Substitutions at the interface of a minibinder and a bacterial transport-associated protein

The starting design is an 85-residue minibinder that lays its first two helices, and the loop between them, against a mostly helical face of a transport-associated protein from Planctomycetales. All structures and outcomes here are model predictions, so experiments might show something different.

Target sequence: MEALAPACALVDHVHGLLSQSPHIAPRDLQVIADEGAVRLHGTVGSFFQKQMAQELLRRVDGVERIENLLQVNW

Starting binder sequence: GIRAYVKDGEVVAEKNGKTARFKSENPEYQKIIASFFEPESEEEFSKEFILKMADRALKEEIKSEKEREKLLRGLKSMLDYLEEN

A model of the two together, with the target as the first chain:
């Protein structure tokens, strides 16, 4: 059982936000937080969806940089 | 809505009997441009938002500024043409 820390709370929030969005259908989504940067791995269905994930994260406190590594399986 | 697909080295987008085309020899560029003609997108998102999204996506996917500008102008021209009716 993993103790809750600021980075873990951020990861959980971002993961939930992206997984629940009606505009994105990610598969195998993995979110990693690293000193104010958030890295996204997984698969989406279009470049629109990949960019939408990044736009959604602009609203999240604690996310200063986004490294968008989502793969597009178009 | 808009129906988009890739055929013979072109992105083809159709709306209300109008057809817009964008030619590119690069299959990855074709996929990127076609992505921004999703049927649901025109009902929920403005042209300006779509173009902003595309501009940002191109900056992440394509290193050449010259190629990015060409692609974005092409996408804008297609959207403008399809919107005229």
């Amino acid at each position: 059982m993993e103790a809750l820390a600021p980075a873990c709370a951020l990861v959980d929030h971002v993961h939930g936000l992206l997984s629940q969005s009606p505009h994105i259908a990610p598969r195998d989504l993995q979110v990693i937080a690293d000193e104010g940067a958030v890295r996204l791995h997984g698969t989406v269905g279009s470049f629109f969806q990949k960019q939408m994930a990044q736009e959604l994260l602009r609203r999240v406190d604690g996310v200063e940089r986004i490294e968008n590594l989502l793969q597009v399986n178009w | 809505g808009i129906r988009a697909y890739v055929k013979d080295g072109e992105v083809v987008a159709e709306k209300n009997g109008k057809t817009a085309r964008f030619k590119s020899e690069n299959p990855e560029y074709q996929k990127i441009i076609a992505s921004f003609f999703e049927p649901e997108s025109e009902e929920e998102f403005s042209k300006e938002f779509i173009l902003k999204m595309a501009d940002r996506a191109l900056k992440e996917e394509i290193k050449s500024e010259k190629e990015r500008e060409k692609l974005l102008r092409g996408l804008k021209s297609m959207l403008d043409y399809l919107e005229e009716n």

In the binder's first helix, I32, S35 and F36 meet target F47, while K31 and A34 join V6 of the first strand against target W74. From the loop, binder F45 rests on target H23, F48 and M52. The second helix runs along target Q51, M52 and E55. Each variant is compared with the reference, the best design so far, which at first is this one.

Binder F49, in the second helix, leans on target M52. If F49E goes into the binder, is the predicted complex more or less stable? Far less stable. The model can no longer place the binder with confidence. Glutamate is probably a poor partner for methionine, offering a charge where there was a broad nonpolar surface.

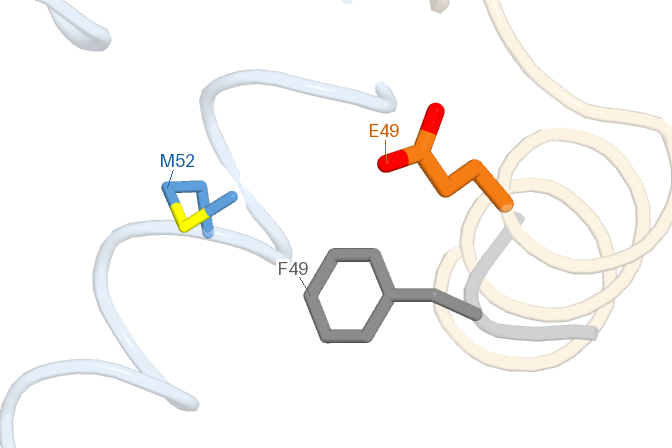
Binder F49E beside target M52, with the variant laid onto the earlier design's pose, the old side chain gray, the new one orange and target residues blue. In every panel, a dashed line is a polar contact in that particular model; a bond that most other predictions lack is treated as absent in the text.

One helical turn along, binder M53 sits among target F48, Q51, M52 and E55. Would you expect M53L to push affinity up or down? Up, the model predicts, and this variant becomes the reference. Leucine keeps the same neighbors, and binder K31 now reaches target F47 as well. Leucine suits a helix and is less flexible than methionine, so it may fill the site with less freedom to lose.

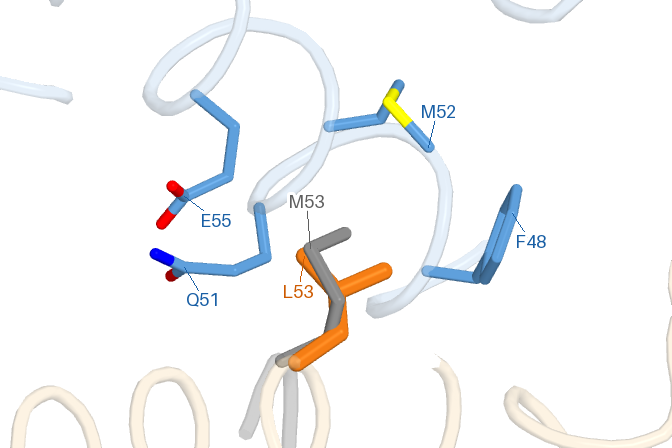
Binder M53L among target F48, Q51, M52 and E55.

Binder F37, in the loop, has no lasting contact with the target. Does F37L improve predicted binding? No, it is about the same, and the reference stands. Leucine also stays off the target. Binder V6 loses target W74, and binder E38 loses target S46 and F48, which suggests these contacts count for little.

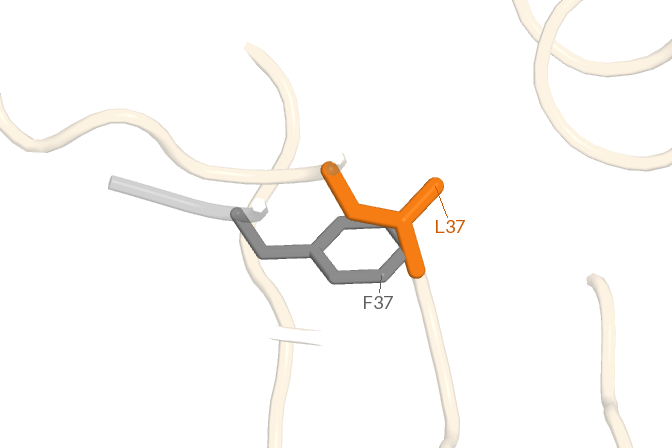
Binder F37L, with no target residue near enough to draw.

Binder E40 is another loop residue without a steady partner on the target. With E40V, does the modelled complex gain or lose stability? It is about equally stable, so valine is not kept. It makes no lasting contact either. Binder P39 takes over from E38 and S41 against target F48, and E38 loses its hydrogen bond to target S46. The loop seems able to trade contacts at little cost.

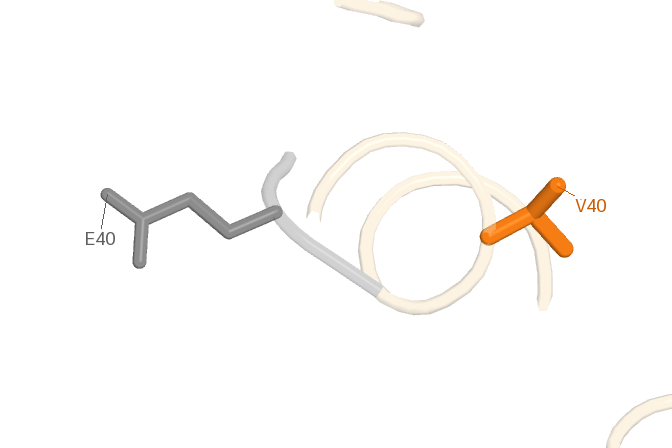
Binder E40V, with the old binder laid onto the new pose and no target residue close enough to show.

Binder K15 lies in the second strand, clear of the target. Which way do you think K15I moves affinity? Up, by prediction, and it joins M53L in the reference. Isoleucine does not touch the target, but the binder's second helix gains contacts: F49 meets target E55, K52 forms a salt bridge with that same glutamate, and R56 hydrogen-bonds to the backbone of target Q51. Beta-branched side chains favor strands, so a steadier fold is a possible cause, though an indirect one.

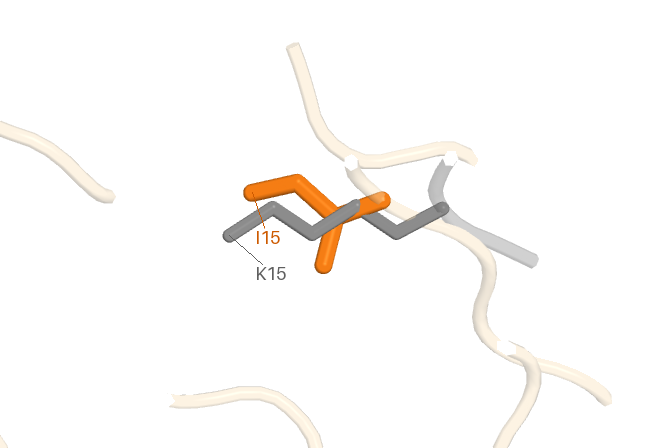
Binder K15I, with no target residue within drawing range.

In the reference, binder loop residue E38 hydrogen-bonds to target S46 and lies against target F48. Is E38S an improvement? No, predicted binding is neither better nor worse, and glutamate stays. The shorter serine gives up the bond and only grazes target F48. As with the earlier loop variants, that bond appears dispensable.

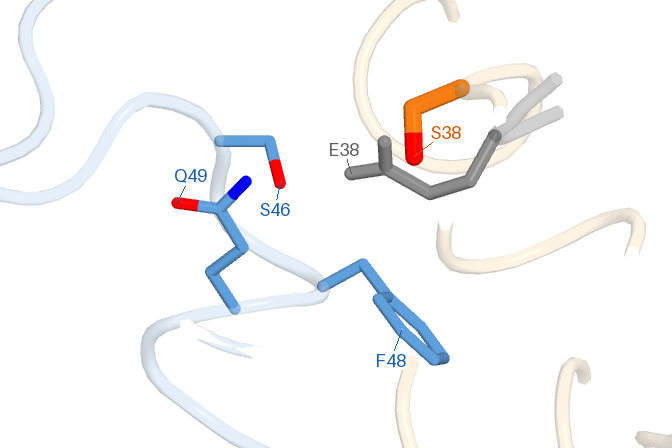
Binder E38S near target S46, F48 and Q49.

Binder T19 in the third strand, and R73 and E83 in the third helix, all lack steady target contacts. If T19K, R73K and E83L go in together, is the complex predicted to be more or less stable? More stable, and all three are carried into the reference. None of the new side chains engages the target, so the contacts do not explain the gain, and no single substitution can be credited.

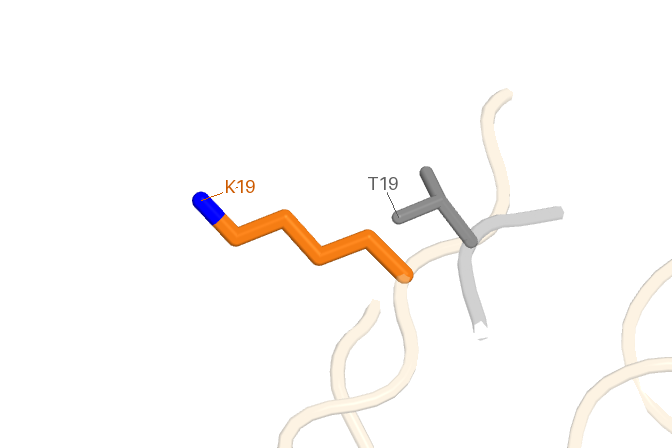
Binder T19K, with no target residue near enough to appear.

Binder L53 is surrounded by target F48, Q51, M52 and E55. What is your guess for L53E, affinity up or down? Sharply down in the prediction, and leucine stays. No reliable binding arrangement emerges. The likely trouble is a carboxylate buried against the target's phenylalanine and methionine, close to the like charge of its E55.

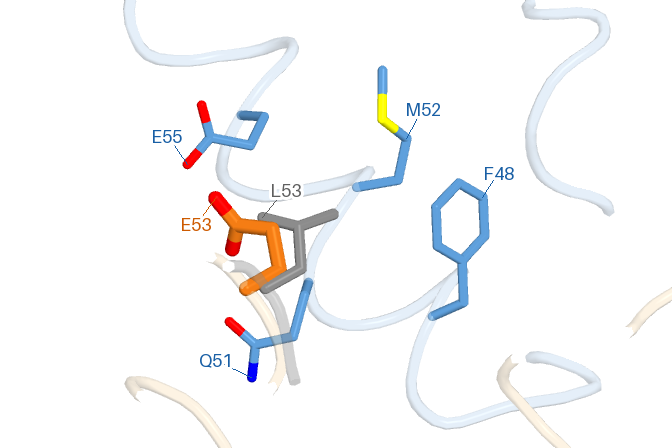
Binder L53E with target F48, Q51, M52 and E55, the variant laid onto the earlier design's pose.

Binder E28, in the first helix, just brushes target F47. Does E28L make for better binding? No, it is predicted to be about even, and the reference is unchanged. Leucine does settle against the target's ring, while binder V6 loses target W74. With several binder residues already around that ring, extra nonpolar contact may add little.

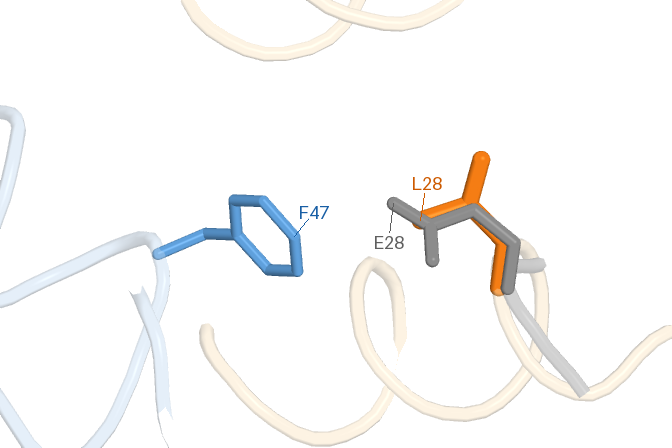
Binder E28L beside target F47.

Binder F49 now touches both M52 and E55 of the target. Would F49I leave the modelled complex more or less stable? Much less stable, so phenylalanine remains. Isoleucine holds no steady contact with the target, and binder V6 slips off target W74. Taken with F49E, this suggests that being nonpolar is not enough here and that the ring's reach and flat face matter.

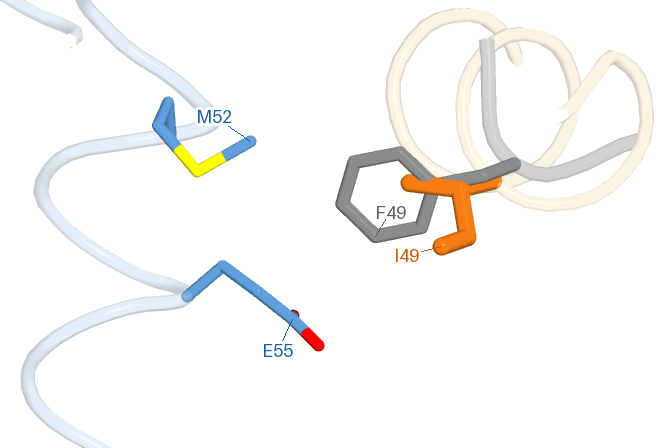
Binder F49I with target M52 and E55.

Binder A34 rests on target W74, and binder E44 hydrogen-bonds to target H23. Binder E61, in the second helix, touches target F47 and forms a salt bridge with target K50. Do you think A34K, E44S and E61N together raise or lower affinity? They lower predicted affinity greatly and are dropped. The lysine and serine have no lasting partners, and the neutral asparagine keeps target F47 but loses the salt bridge. Binder V6 also leaves target W74, and binder R56 loses its hydrogen bonds to target Q51. The losses may add up, but the blame cannot be apportioned.

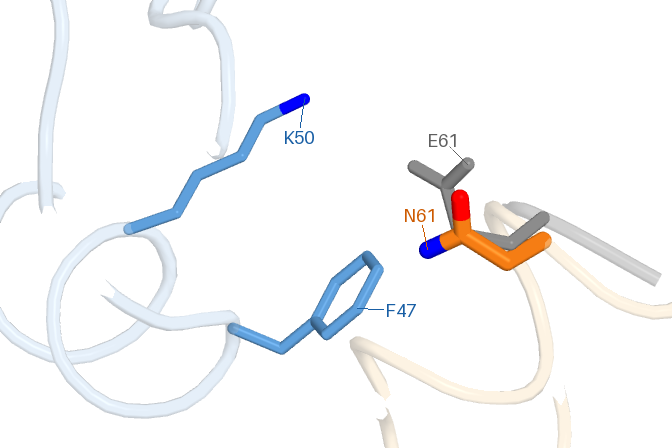
Binder E61N next to target F47 and K50.

Binder I32 touches target F47, binder L53 occupies its site by target F48 and M52, and binder E60 hydrogen-bonds to target Q51. Does combining I32L, L53I and E60D improve binding? No, it is a large predicted regression, and none is kept. Binder L32 and I53 retain their predecessors' neighbors, but the shorter D60 only skims target Q51 and Q54. The binder shifts, and its F49 and K52 lose target E55. Altered branching or shorter reach could each unsettle the fit, and this variant cannot separate them.

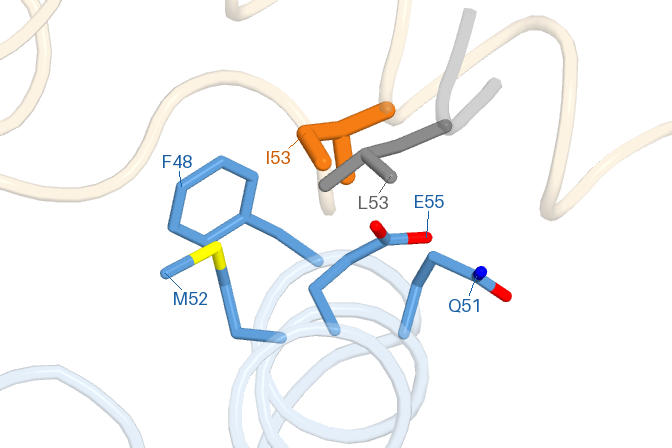
Binder L53I among target F48, Q51, M52 and E55.

Binder S35 nestles against target S46 and F47 and hydrogen-bonds to the backbone of the latter. If S35M is introduced, is the predicted complex more or less stable? Far less stable, and serine is retained. The binder's placement becomes uncertain. Methionine has no hydroxyl to offer the backbone and is probably too long for so close an approach.

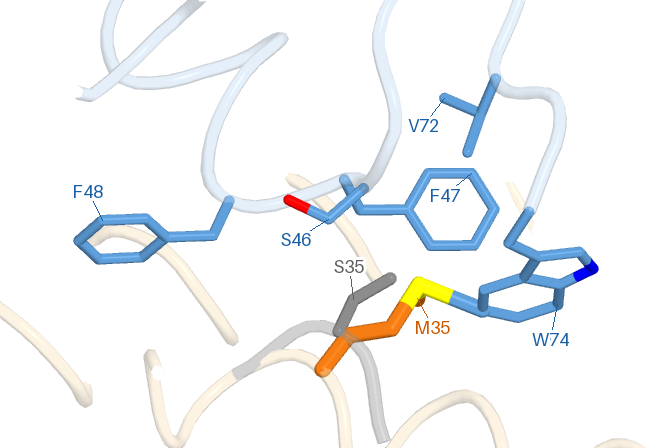
Binder S35M with target S46, F47, F48, V72 and W74.

Binder Y5, in the first strand, has no steady target contact, binder I32 touches target F47, and binder F45 lies on target H23, F48 and M52. Where would you expect Y5W, I32L and F45H to take affinity? Steeply down, according to the model, which finds no dependable pose, so the reference holds. A more polar histidine may suit the target's nonpolar patch poorly. However, I32L also appears in the earlier variant that shifted the binder, and Y5W is not tested alone, so the cause stays open.

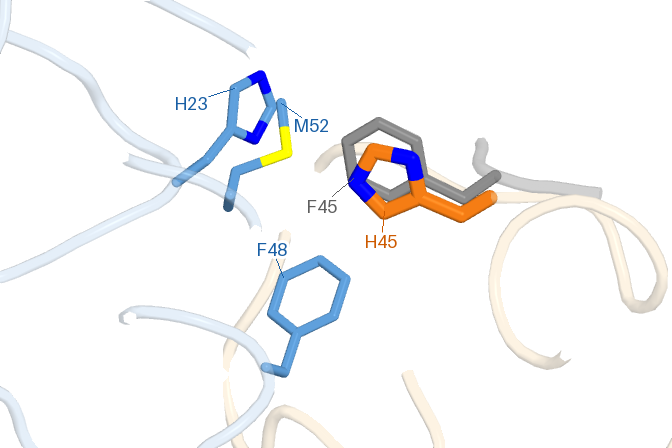
Binder F45H with target H23, F48 and M52, the variant laid onto the earlier design's pose.

Binder S35 bonds to the backbone of target F47. Binder R56 bonds to target Q51 and pairs with target E55, while binder E61 pairs with target K50. Is the variant with S35A, R56N and E61V an improvement? No, predicted binding is much worse, and it is set aside. The model cannot settle on a complex. Losing the hydroxyl and both charges plausibly removes the polar links that position the helices, though their separate shares are unknown.

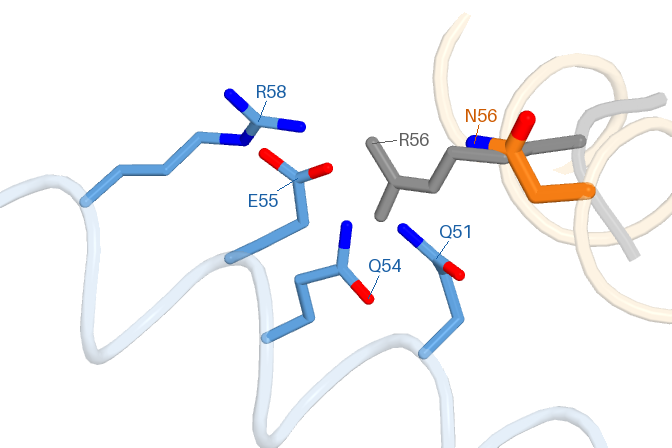
Binder R56N near target Q51, Q54, E55 and R58.

Binder E28, S35 and E61 all border target F47, the glutamate at 28 only lightly. With E28W, S35W and E61W, would the modelled complex be more or less stable? Far less stable, with no trustworthy pose, and the reference is kept. These bulky rings probably crowd the site, and they also remove the groups that bond to the target's backbone and its K50. The result fits that of S35M without isolating any position.

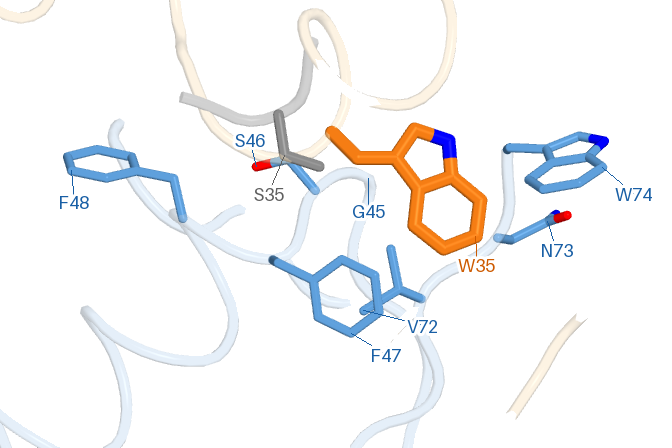
Binder S35W with target G45, S46, F47, F48, V72, N73 and W74.

The best design overall carries K15I, T19K, M53L, R73K and E83L. Its predicted binding is far better than that of the start, and its interface is modelled with confidence. Only M53L changes a residue that touches the target.

Final binder sequence: GIRAYVKDGEVVAEINGKKARFKSENPEYQKIIASFFEPESEEEFSKEFILKLADRALKEEIKSEKEREKLLKGLKSMLDYLLEN

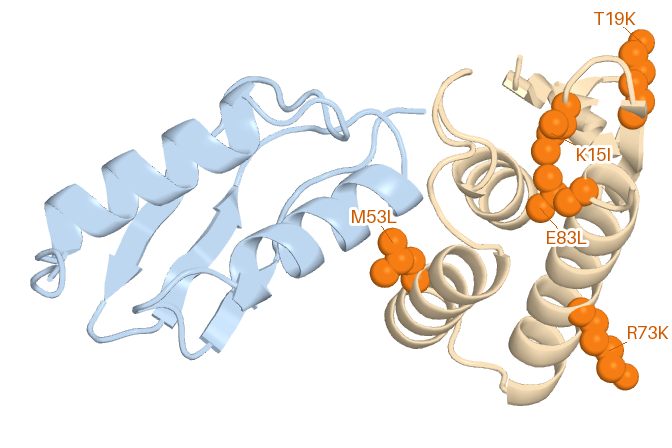
The whole final complex, with the target pale blue, the binder pale orange and side chains that differ from the start as orange spheres.

For this target, the predictions favor nonpolar cover over its F47, F48 and M52. In the binder, that means phenylalanine at 49, leucine at 53 and, on less direct evidence, keeping I32, F36 and F45. They favor a small hydrogen-bonding serine at binder position 35, against the backbone of target F47. Around this core, long polar side chains appear useful: binder K52 and R56 for target E55, R56 and E60 for target Q51, and E61 for target K50, although none is tested alone. Binder positions 28, 37, 38 and 40 tolerate the substitutions tried, and positions away from the interface can still bring predicted gains. The things to avoid are a negative charge at binder 49 or 53, a smaller branched side chain at 49, bulk at 35, and stripping several polar contacts at once.